# Side-chain substitutions in a minibinder against a bacterial phosphotyrosine phosphatase

The target is a phosphotyrosine protein phosphatase from a Micrococcales bacterium: MAVHDLEDLPLDQQLAVREARRRLTEEFGDTVGEETIYQVLAASWAHIEAGARIKHHVPLLAERFARAELRAFARMNGQHDGTPAVLFLDRHDSGRGKMAKVLLADKLNGQVIAMSAGTDPDVIVSPVIIEVMKEWDLHLEHAFPKPYTSQMLQAADIIVTFGDACTLGIPSGANHESWQVQDPRDLDAEQVRAIRGDLSERIDDMITRLPRT

The starting binder is a helical protein of 92 residues: MEELRKIAEQAKKNFAAAKTLEEKMSVTFSFLYDIVIEFDISNPNNSDGADDFQAVFLEFEEKAENADEAEIIAEFEKAYAKTMKLIERYSR

The predicted pose of the binder on its target:
């Protein structure tokens, strides 16, 4: 991938780059050299810019992409605060994975990085899932299905897959668990409540195996 | 979350002081950018929350394309209200 020269950008975007670079250096400068931070930001900008029709979001998404890359890099090199990371990987990321993620995040409240993703994500999280999780004061109305990324796979200490999810992309030697949980798509609320209970129990068990519980 | 409220408070003052369509748009984009980034930095374990705030940015961007001044005023108020609702939710 060719390095994008951020100095050729319009002046307003150059200011956005300067501020993003300052923030990332403040966060990661003790872990990653300033030149590496700049190169990651430049690559992230090029990646985001290639798909953009409307240019206002490019600085924002580029900074966020770069931050995620730098967080994953720091984590792979043991340079993080020790918070365990769990990825729930499903096909559609519209049911089981989202439920599991929000349950884990609630149970450990800041003591875990809980992620979910799909190999073939749906457009929206199922309304019945949102309703059932809200009964336990767990909010998914702003959640959306997402494709997995290499950053998620690299950052996770445990990768959990559900039944029919594709596992071919999981790194060799990864700490991987497969959970046999029914796909809640097209199920009614009573059935989804049963899946919620099953997931809650499985997560309670998994927590006993996480460091720093 | 106090920092997010400070950003929002300043944005409302800046928007009221903005004289042109371009200034109003610039204030709004800066506001929404700063909200997302502050949340993302302060909440490294909750990237989904940062995505929620980012969705407000992206919606404003879409609505602002070819918008007149009256439309930008309305869209700022919508974006501000959505941001404040998210701040309240993540403050619990």
């Amino acid at each position: 991938m060719a390095v994008h020269d951020l100095e050729d950008l319009p002046l307003d975007q150059q200011l956005a780059v300067r501020e993003a670079r300052r923030r990332l250096t403040e966060e990661f400068g003790d872990t990653v050299g300033e030149e590496t931070i700049y190169q990651v930001l430049a690559a992230s900008w090029a990646h985001i810019e290639a798909g953009a029709r409307i240019k206002h979001h490019v600085p924002l998404l580029a900074e966020r992409f770069a931050r995620a890359e730098l967080r994953a890099f720091a984590r792979m090199n043991g340079q993080h605060d020790g918070t365990p990371a769990v990825l729930f990987l499903d096909r559609h990321d519209s049911g089981r994975g989202k439920m599991a993620k929000v349950l884990l995040a609630d149970k450990l409240n800041g003591q875990v990085i809980a992620m979910s993703a799909g190999t073939d994500p749906d457009v929206i999280v199922s309304p019945v899932i949102i309703e059932v999780m809200k009964e336990w004061d767990l909010h998914l109305e702003h959640a959306f299905p997402k494709p997995y990324t290499s950053q998620m796979l690299q950052a996770a200490d445990i990768i959990v897959t559900f039944g029919d999810a594709c596992t071919l992309g999981i790194p060799s030697g990864a700490n991987h668990e497969s959970w046999q949980v029914q796909d809640p798509r097209d199920l009614d609320a009573e059935q989804v409540r049963a899946i919620r209970g099953d997931l809650s129990e499985r997560i309670d068990d998994m927590i006993t195996r996480l460091p720093r519980t | 979350m106090e920092e997010l409220r400070k950003i929002a408070e300043q944005a409302k003052k800046n928007f009221a002081a903005a004289k042109t369509l371009e200034e109003k748009m610039s204030v709004t984009f800066s506001f929404l950018y700063d909200i997302v980034i502050e949340f993302d930095i302060s909440n490294p374990n909750n990237s989904d929350g940062a995505d929620d705030f980012q969705a407000v940015f992206l919606e404003f961007e879409e609505k602002a394309e070819n918008a007149d001044e009256a439309e930008i005023i309305a869209e700022f108020e919508k974006a501000y209200a959505k941001t404040m609702k998210l701040i309240e939710r993540y403050s619990r």

The target site centres on a stretch running from His56 and His57, past Leu60 and Leu61, to the positively charged Arg64, Arg67 and Arg71. The binder meets it mainly with helices 2 and 3, while the loop between them reaches toward the target's Gly110.

All structures and binding outcomes here come from computation, and none from measurement. Each variant is compared with its parent, the best design up to that point.

## Y33W and D48R

This variant shows a large predicted loss. In the parent, binder Tyr33 rests against the target's Pro59 and Leu60 and hydrogen-bonds to Glu63, while binder Asp48 forms a salt bridge with target Lys101. The variant cannot be placed reliably. Tryptophan may crowd its neighbours, and arginine would face a like charge, but the two effects cannot be separated.

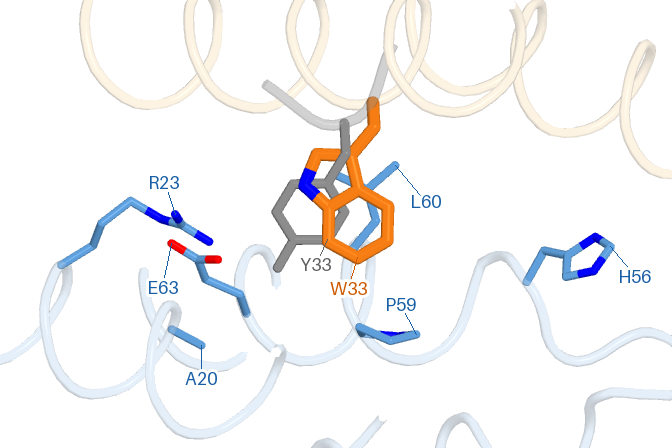
Y33W near target Pro59, Leu60 and Glu63, with the old side chain in gray, the new one in orange and target residues in blue. The close-ups each come from a single predicted structure, whose polar contacts are dashed; only those that persist from model to model count as bonds in the text.

## I41K and Q54F

Together these substitutions are predicted to be neutral, and the parent stays. In helix 3, Phe54 trades glutamine's hydrogen bond to target Arg64 for wider contact with His57, Leu60 and Leu61. In helix 2, Lys41 gives up isoleucine's contacts with target Arg23 and Arg67, keeps Glu27 and gains a backbone hydrogen bond to Arg71. Binder Asp40 loses its salt bridge to target Arg64. Added nonpolar contact may offset the polar losses.

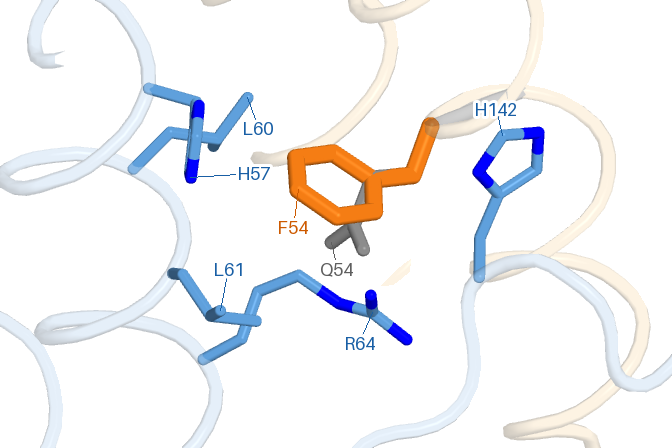
Q54F among target His57, Leu60, Leu61 and Arg64, with the old binder laid onto the new pose.

## Q54R and R92A

The variant ranks far lower and has no dependable binding geometry. Binder Arg92, the last residue, makes no lasting target contact, so suspicion falls on position 54. There, glutamine touches target Leu61 and hydrogen-bonds to Arg64, whereas an arginine would probably be repelled.

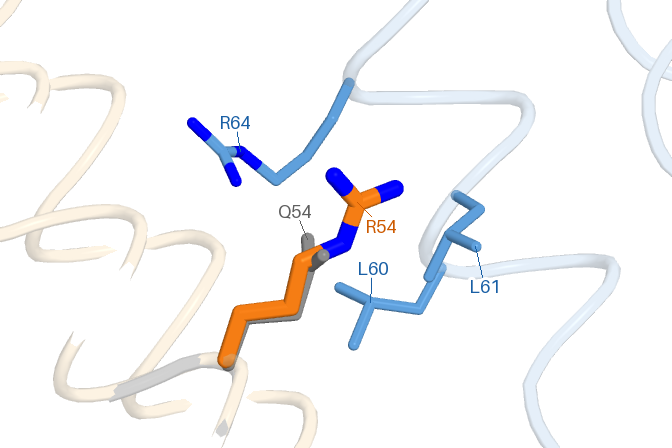
Q54R beside target Leu60, Leu61 and Arg64, with the variant laid onto the parent's pose.

## S47P and F57Y

The modelled interface improves, and this variant becomes the parent. Binder Tyr57 keeps phenylalanine's contacts with target His56, His57 and Leu60 and adds a hydrogen bond to the His56 backbone. Pro47, at the start of helix 3, touches target Ile113 in place of serine's backbone hydrogen bond to Arg64, and binder Asn45 now reaches target Thr83. The tyrosine hydroxyl may fix the ring in place, and proline often suits the first turn of a helix. Either could account for the gain.

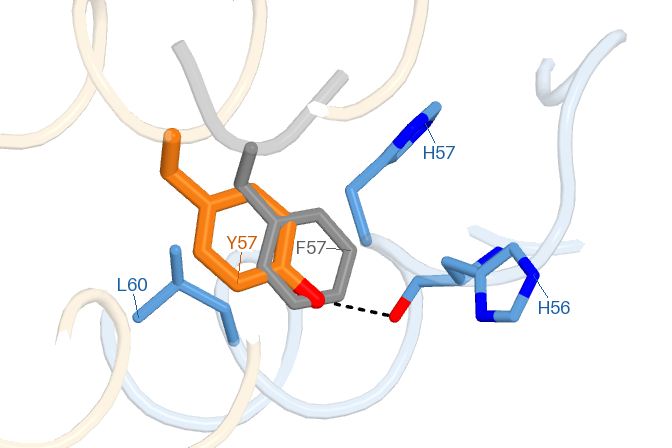
F57Y alongside target His56, His57 and Leu60.

## V36R and Y57K

A large predicted loss follows, with no trustworthy pose. Binder Val36 normally lies against target Leu60 and Arg64, and binder Tyr57 covers Leu60 and the adjacent histidines. Both replacements would bring positive charge onto a partly nonpolar surface close to Arg64, a likely mismatch.

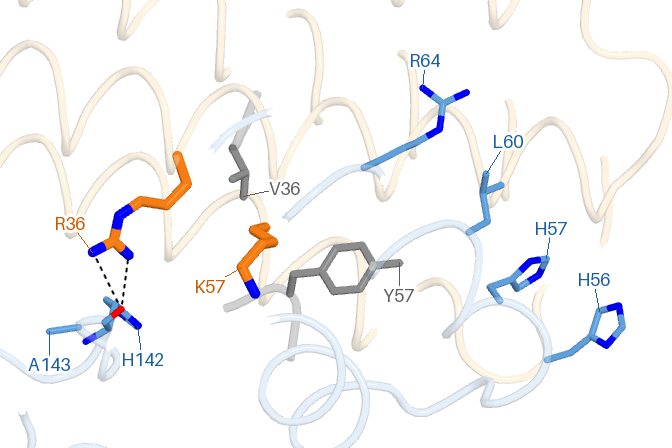
V36R and Y57K near target His56, His57, Leu60 and Arg64.

## F29T and Y57N

This pair comes out far behind in the prediction. Binder Thr29 loses phenylalanine's contact with target His56, and binder Asn57 retains only target His57. Further off, binder Tyr33 leaves target Pro59, and binder Asp40 loses its salt bridges to target Arg64 and Arg71. Removing both rings seems to loosen the fit well beyond the histidines.

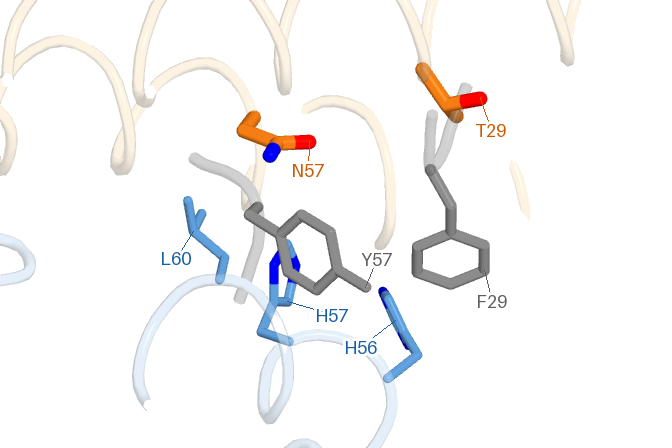
F29T and Y57N facing target His56, His57 and Leu60.

## A50W and R89Y

These substitutions are predicted to be strongly deleterious, and the binder's position becomes uncertain. Binder Ala50 only grazes target Arg64, and there may be no room for an indole ring. Tyr89 replaces a helix 4 arginine that touches target His139, which could also matter.

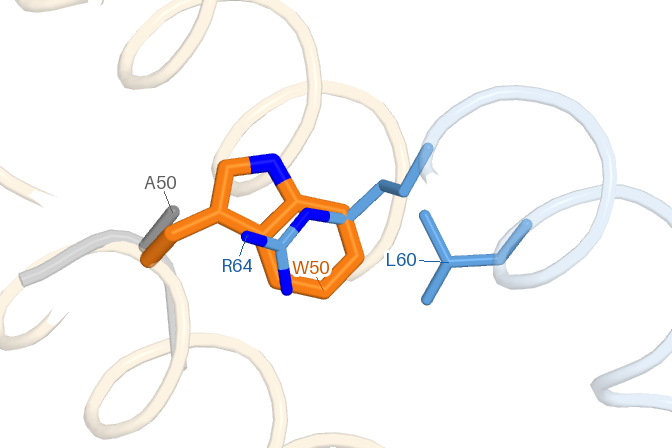
A50W next to target Leu60 and Arg64, with the variant laid onto the parent's pose.

## V36I and P47L

The variant ranks lower. Binder Ile36 keeps target Leu60 but loses valine's contact with Arg64. Binder Leu47 reaches target Met115 as well as Ile113, while binder Glu61 loses its hydrogen bond to the target's His56 backbone. The extra nonpolar contact apparently fails to make up for an altered fit or the loss of proline's rigidity.

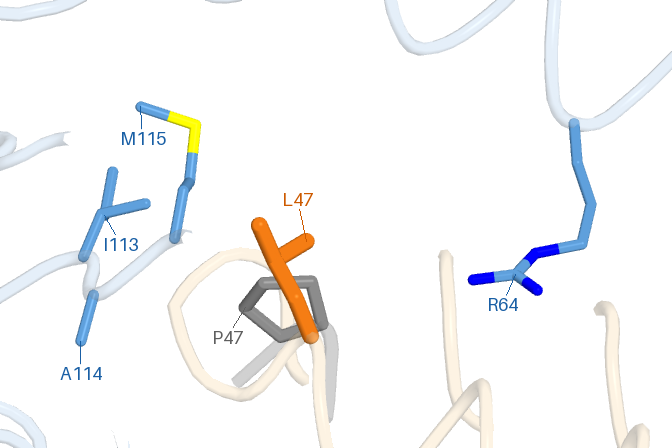
P47L near target Arg64, Ile113, Ala114 and Met115.

## Y33D and R89Y

The prediction shows a large loss and offers no reliable complex. Aspartate at binder position 33 would uncover target Pro59 and Leu60 and put a negative charge near Glu63. However, R89Y also accompanied the large loss with A50W, so it may contribute to both results.

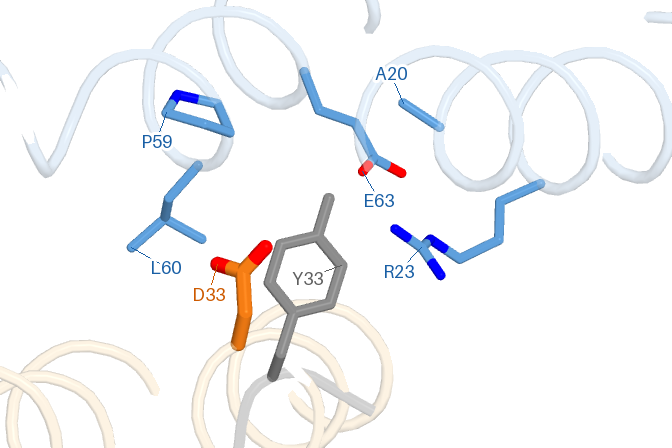
Y33D near target Pro59, Leu60 and Glu63.

## Q10K and L21K

This variant comes out ahead in the prediction and is carried forward as the parent. Neither position, in helices 1 and 2, makes a persistent target contact before or after. Elsewhere, binder Pro44 gains target Arg71, binder Asp48 shifts its packing from target Lys101 to Ala105, and binder Asp51 pairs with target Lys101 instead of Lys146. Binder Pro47 leaves target Ile113. The lysines may act through the binder's fold or overall charge, but the contacts do not explain how.

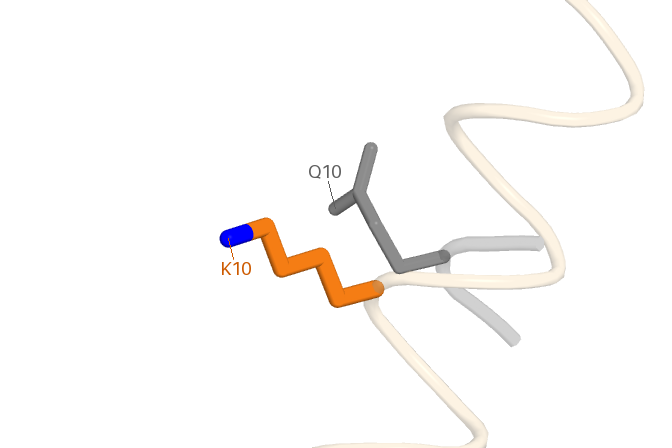
Q10K, with no target residue close enough to be drawn.

## D40Q and N46T

The modelled interface deteriorates. Binder Asp40 forms salt bridges with target Arg64, Arg67 and Arg71. Glutamine still hydrogen-bonds in this cluster but cannot balance its charge, which is the likelier cause. In the binder's loop, Thr46 only brushes target Gly110, as asparagine does, though neighbouring Asn45 trades its hydrogen bond to target Asp81 for one to the Gly110 backbone.

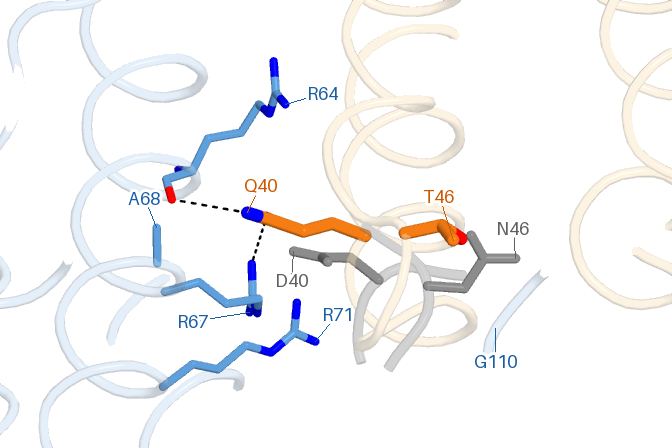
D40Q and N46T with target Arg64, Arg67, Arg71 and Gly110.

## V36W and I41V

The pair ranks far lower, leaving no credible pose to inspect. Tryptophan is probably too large for the space binder Val36 fills against target Leu60 and Arg64. Shortening binder Ile41 could also weaken its contact with target Arg67.

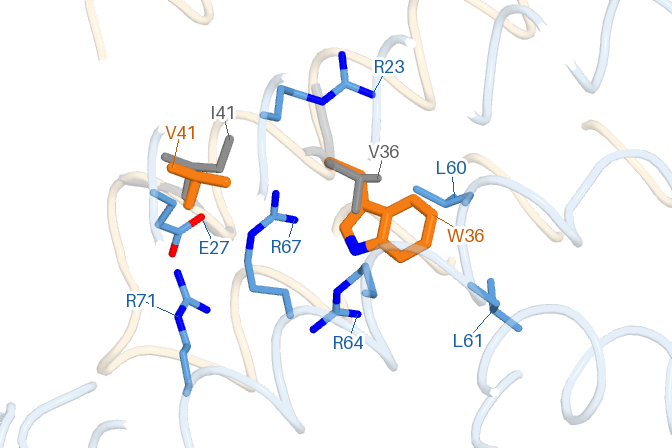
V36W and I41V near target Leu60, Arg64 and Arg67, with the variant laid onto the parent's pose.

## P47G and E61D

The result is a predicted loss. In the parent, binder Glu61 touches target Ile54 and hydrogen-bonds to the backbone of His56 and His57. The shorter aspartate still bonds to the histidine side chains but loses the backbone and Ile54, suggesting that reach matters. Flexible Gly47 gives up proline's backbone hydrogen bond to target Arg64, and binder Tyr57 no longer lies against target His56.

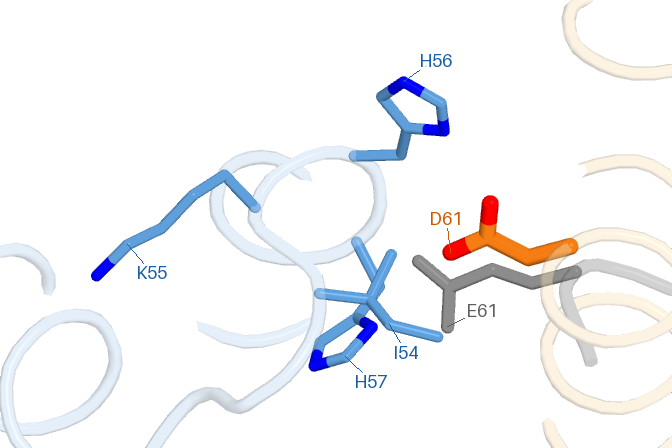
E61D beside target Ile54, Lys55, His56 and His57.

## Y33V and I37M

The variant ranks level with the parent, which is retained. Binder Val33 loses tyrosine's contacts with target Pro59, Leu60 and Glu63. One turn along helix 2, Met37 keeps isoleucine's contacts with target Arg23, Leu60 and Glu63 and adds Arg64. Methionine may compensate, or Tyr33 may contribute less than its contacts imply. The earlier losses with tryptophan and aspartate therefore cannot be put down simply to removing tyrosine.

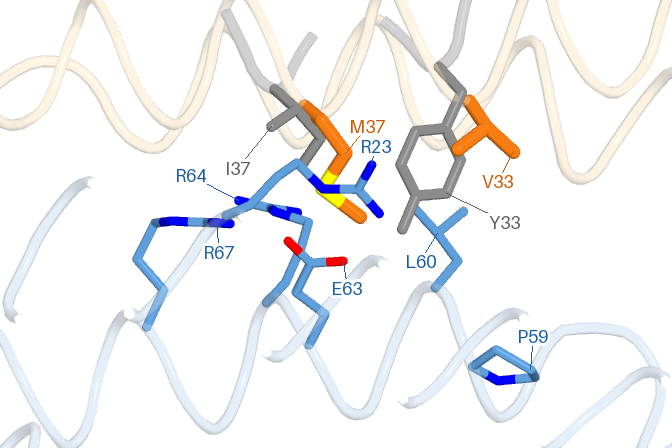
Y33V and I37M near target Arg23, Pro59, Leu60, Glu63 and Arg64.

## A50D and Q54N

These changes are predicted to be strongly deleterious. Binder Asp50 gains a salt bridge to target Arg64, but that arginine loses its bonds to binder Asp40, Pro47 and residue 54. The shorter Asn54 scarcely reaches target Leu61, and binder Phe29 parts from target His56. The new ion pair seems to compete with the existing network around Arg64.

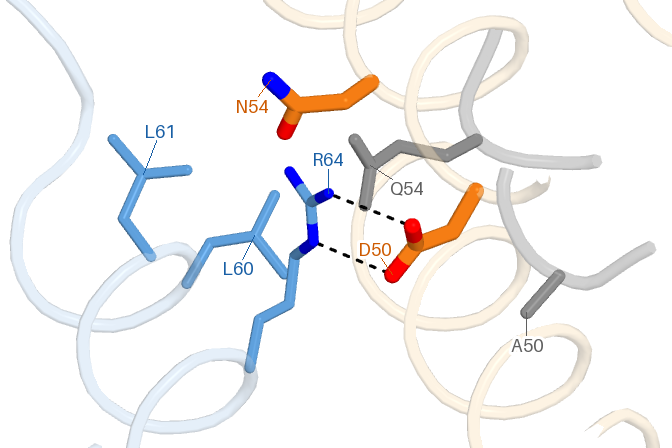
A50D and Q54N around target Leu60, Leu61 and Arg64.

## I41W and A50D

The outcome is a large predicted loss, with the binding mode unresolved. Tryptophan may be too bulky where binder Ile41 meets target Arg67. A50D again accompanies a large loss, consistent with disruption near target Arg64, though it is never tested alone.

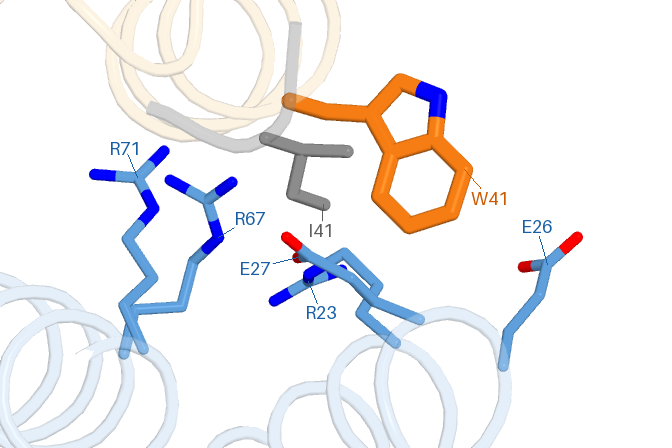
I41W near target Arg23, Glu27, Arg67 and Arg71.

## N45L and E61V

This variant falls behind in the prediction. Binder Leu45 touches target Thr83, Gly110 and Ile113 but cannot make asparagine's hydrogen bonds to Asp81 and Thr83. Binder Val61 stays against target His56 and His57 without glutamate's hydrogen bonds, and binder Phe29 loses target His56. Nonpolar contact appears a poor replacement for polar pairing at one or both positions.

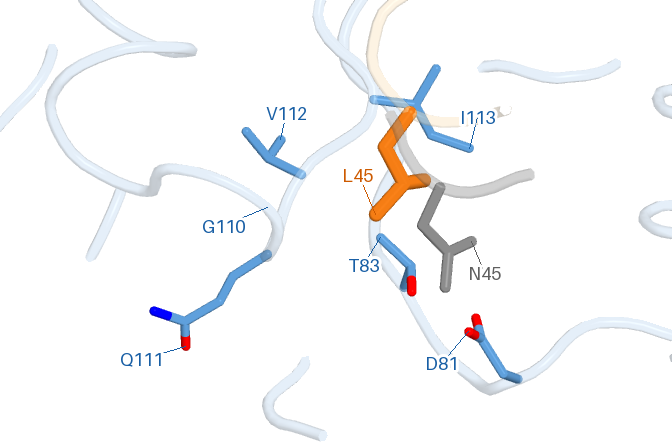
N45L among target Asp81, Thr83, Gly110 and Ile113.

## The final design

The best design carries Q10K, L21K, S47P and F57Y. It shows a large predicted gain over the start, and its interface is modelled with confidence.

Its sequence is: MEELRKIAEKAKKNFAAAKTKEEKMSVTFSFLYDIVIEFDISNPNNPDGADDFQAVYLEFEEKAENADEAEIIAEFEKAYAKTMKLIERYSR

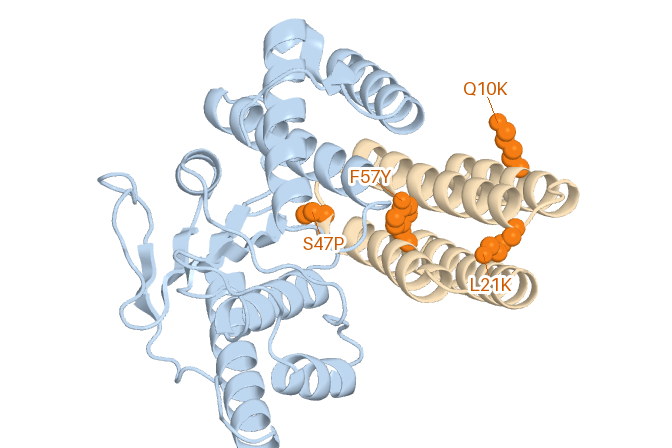
The final complex, with the target in pale blue, the binder in pale orange and side chains that differ from the start as orange spheres.

## What the target wants from a binder

Because substitutions come in pairs, preferences at single positions remain inferences. At the target's arginine cluster, the predictions favor aspartate at binder position 40, supported by Asp51, which pairs with target Arg64 and Lys101. Around target Leu60 they favor compact valine at binder position 36 and isoleucine or methionine at 37. Binder position 54 accepts glutamine or phenylalanine, both able to reach target Leu61.

At the target's His56 and His57, the predictions favor aromatic binder residues, Phe29 and Tyr57, with Glu61 long enough to bond to the target backbone. Between the binder's helices 2 and 3, they favor hydrogen-bonding Asn45 and rigid Pro47. The lysines at binder positions 10 and 21 are favored as a pair, without direct contact.

The predictions argue against tryptophan at binder positions 33, 36, 41 and 50, positive charge at 36, 48, 54 or 57, and aspartate at 33 or 50. They also discourage replacing Arg89 with tyrosine and shortening the side chains at 54, 57 and 61. Above all, they favor preserving the network around target Arg64 over adding a contact that disturbs it.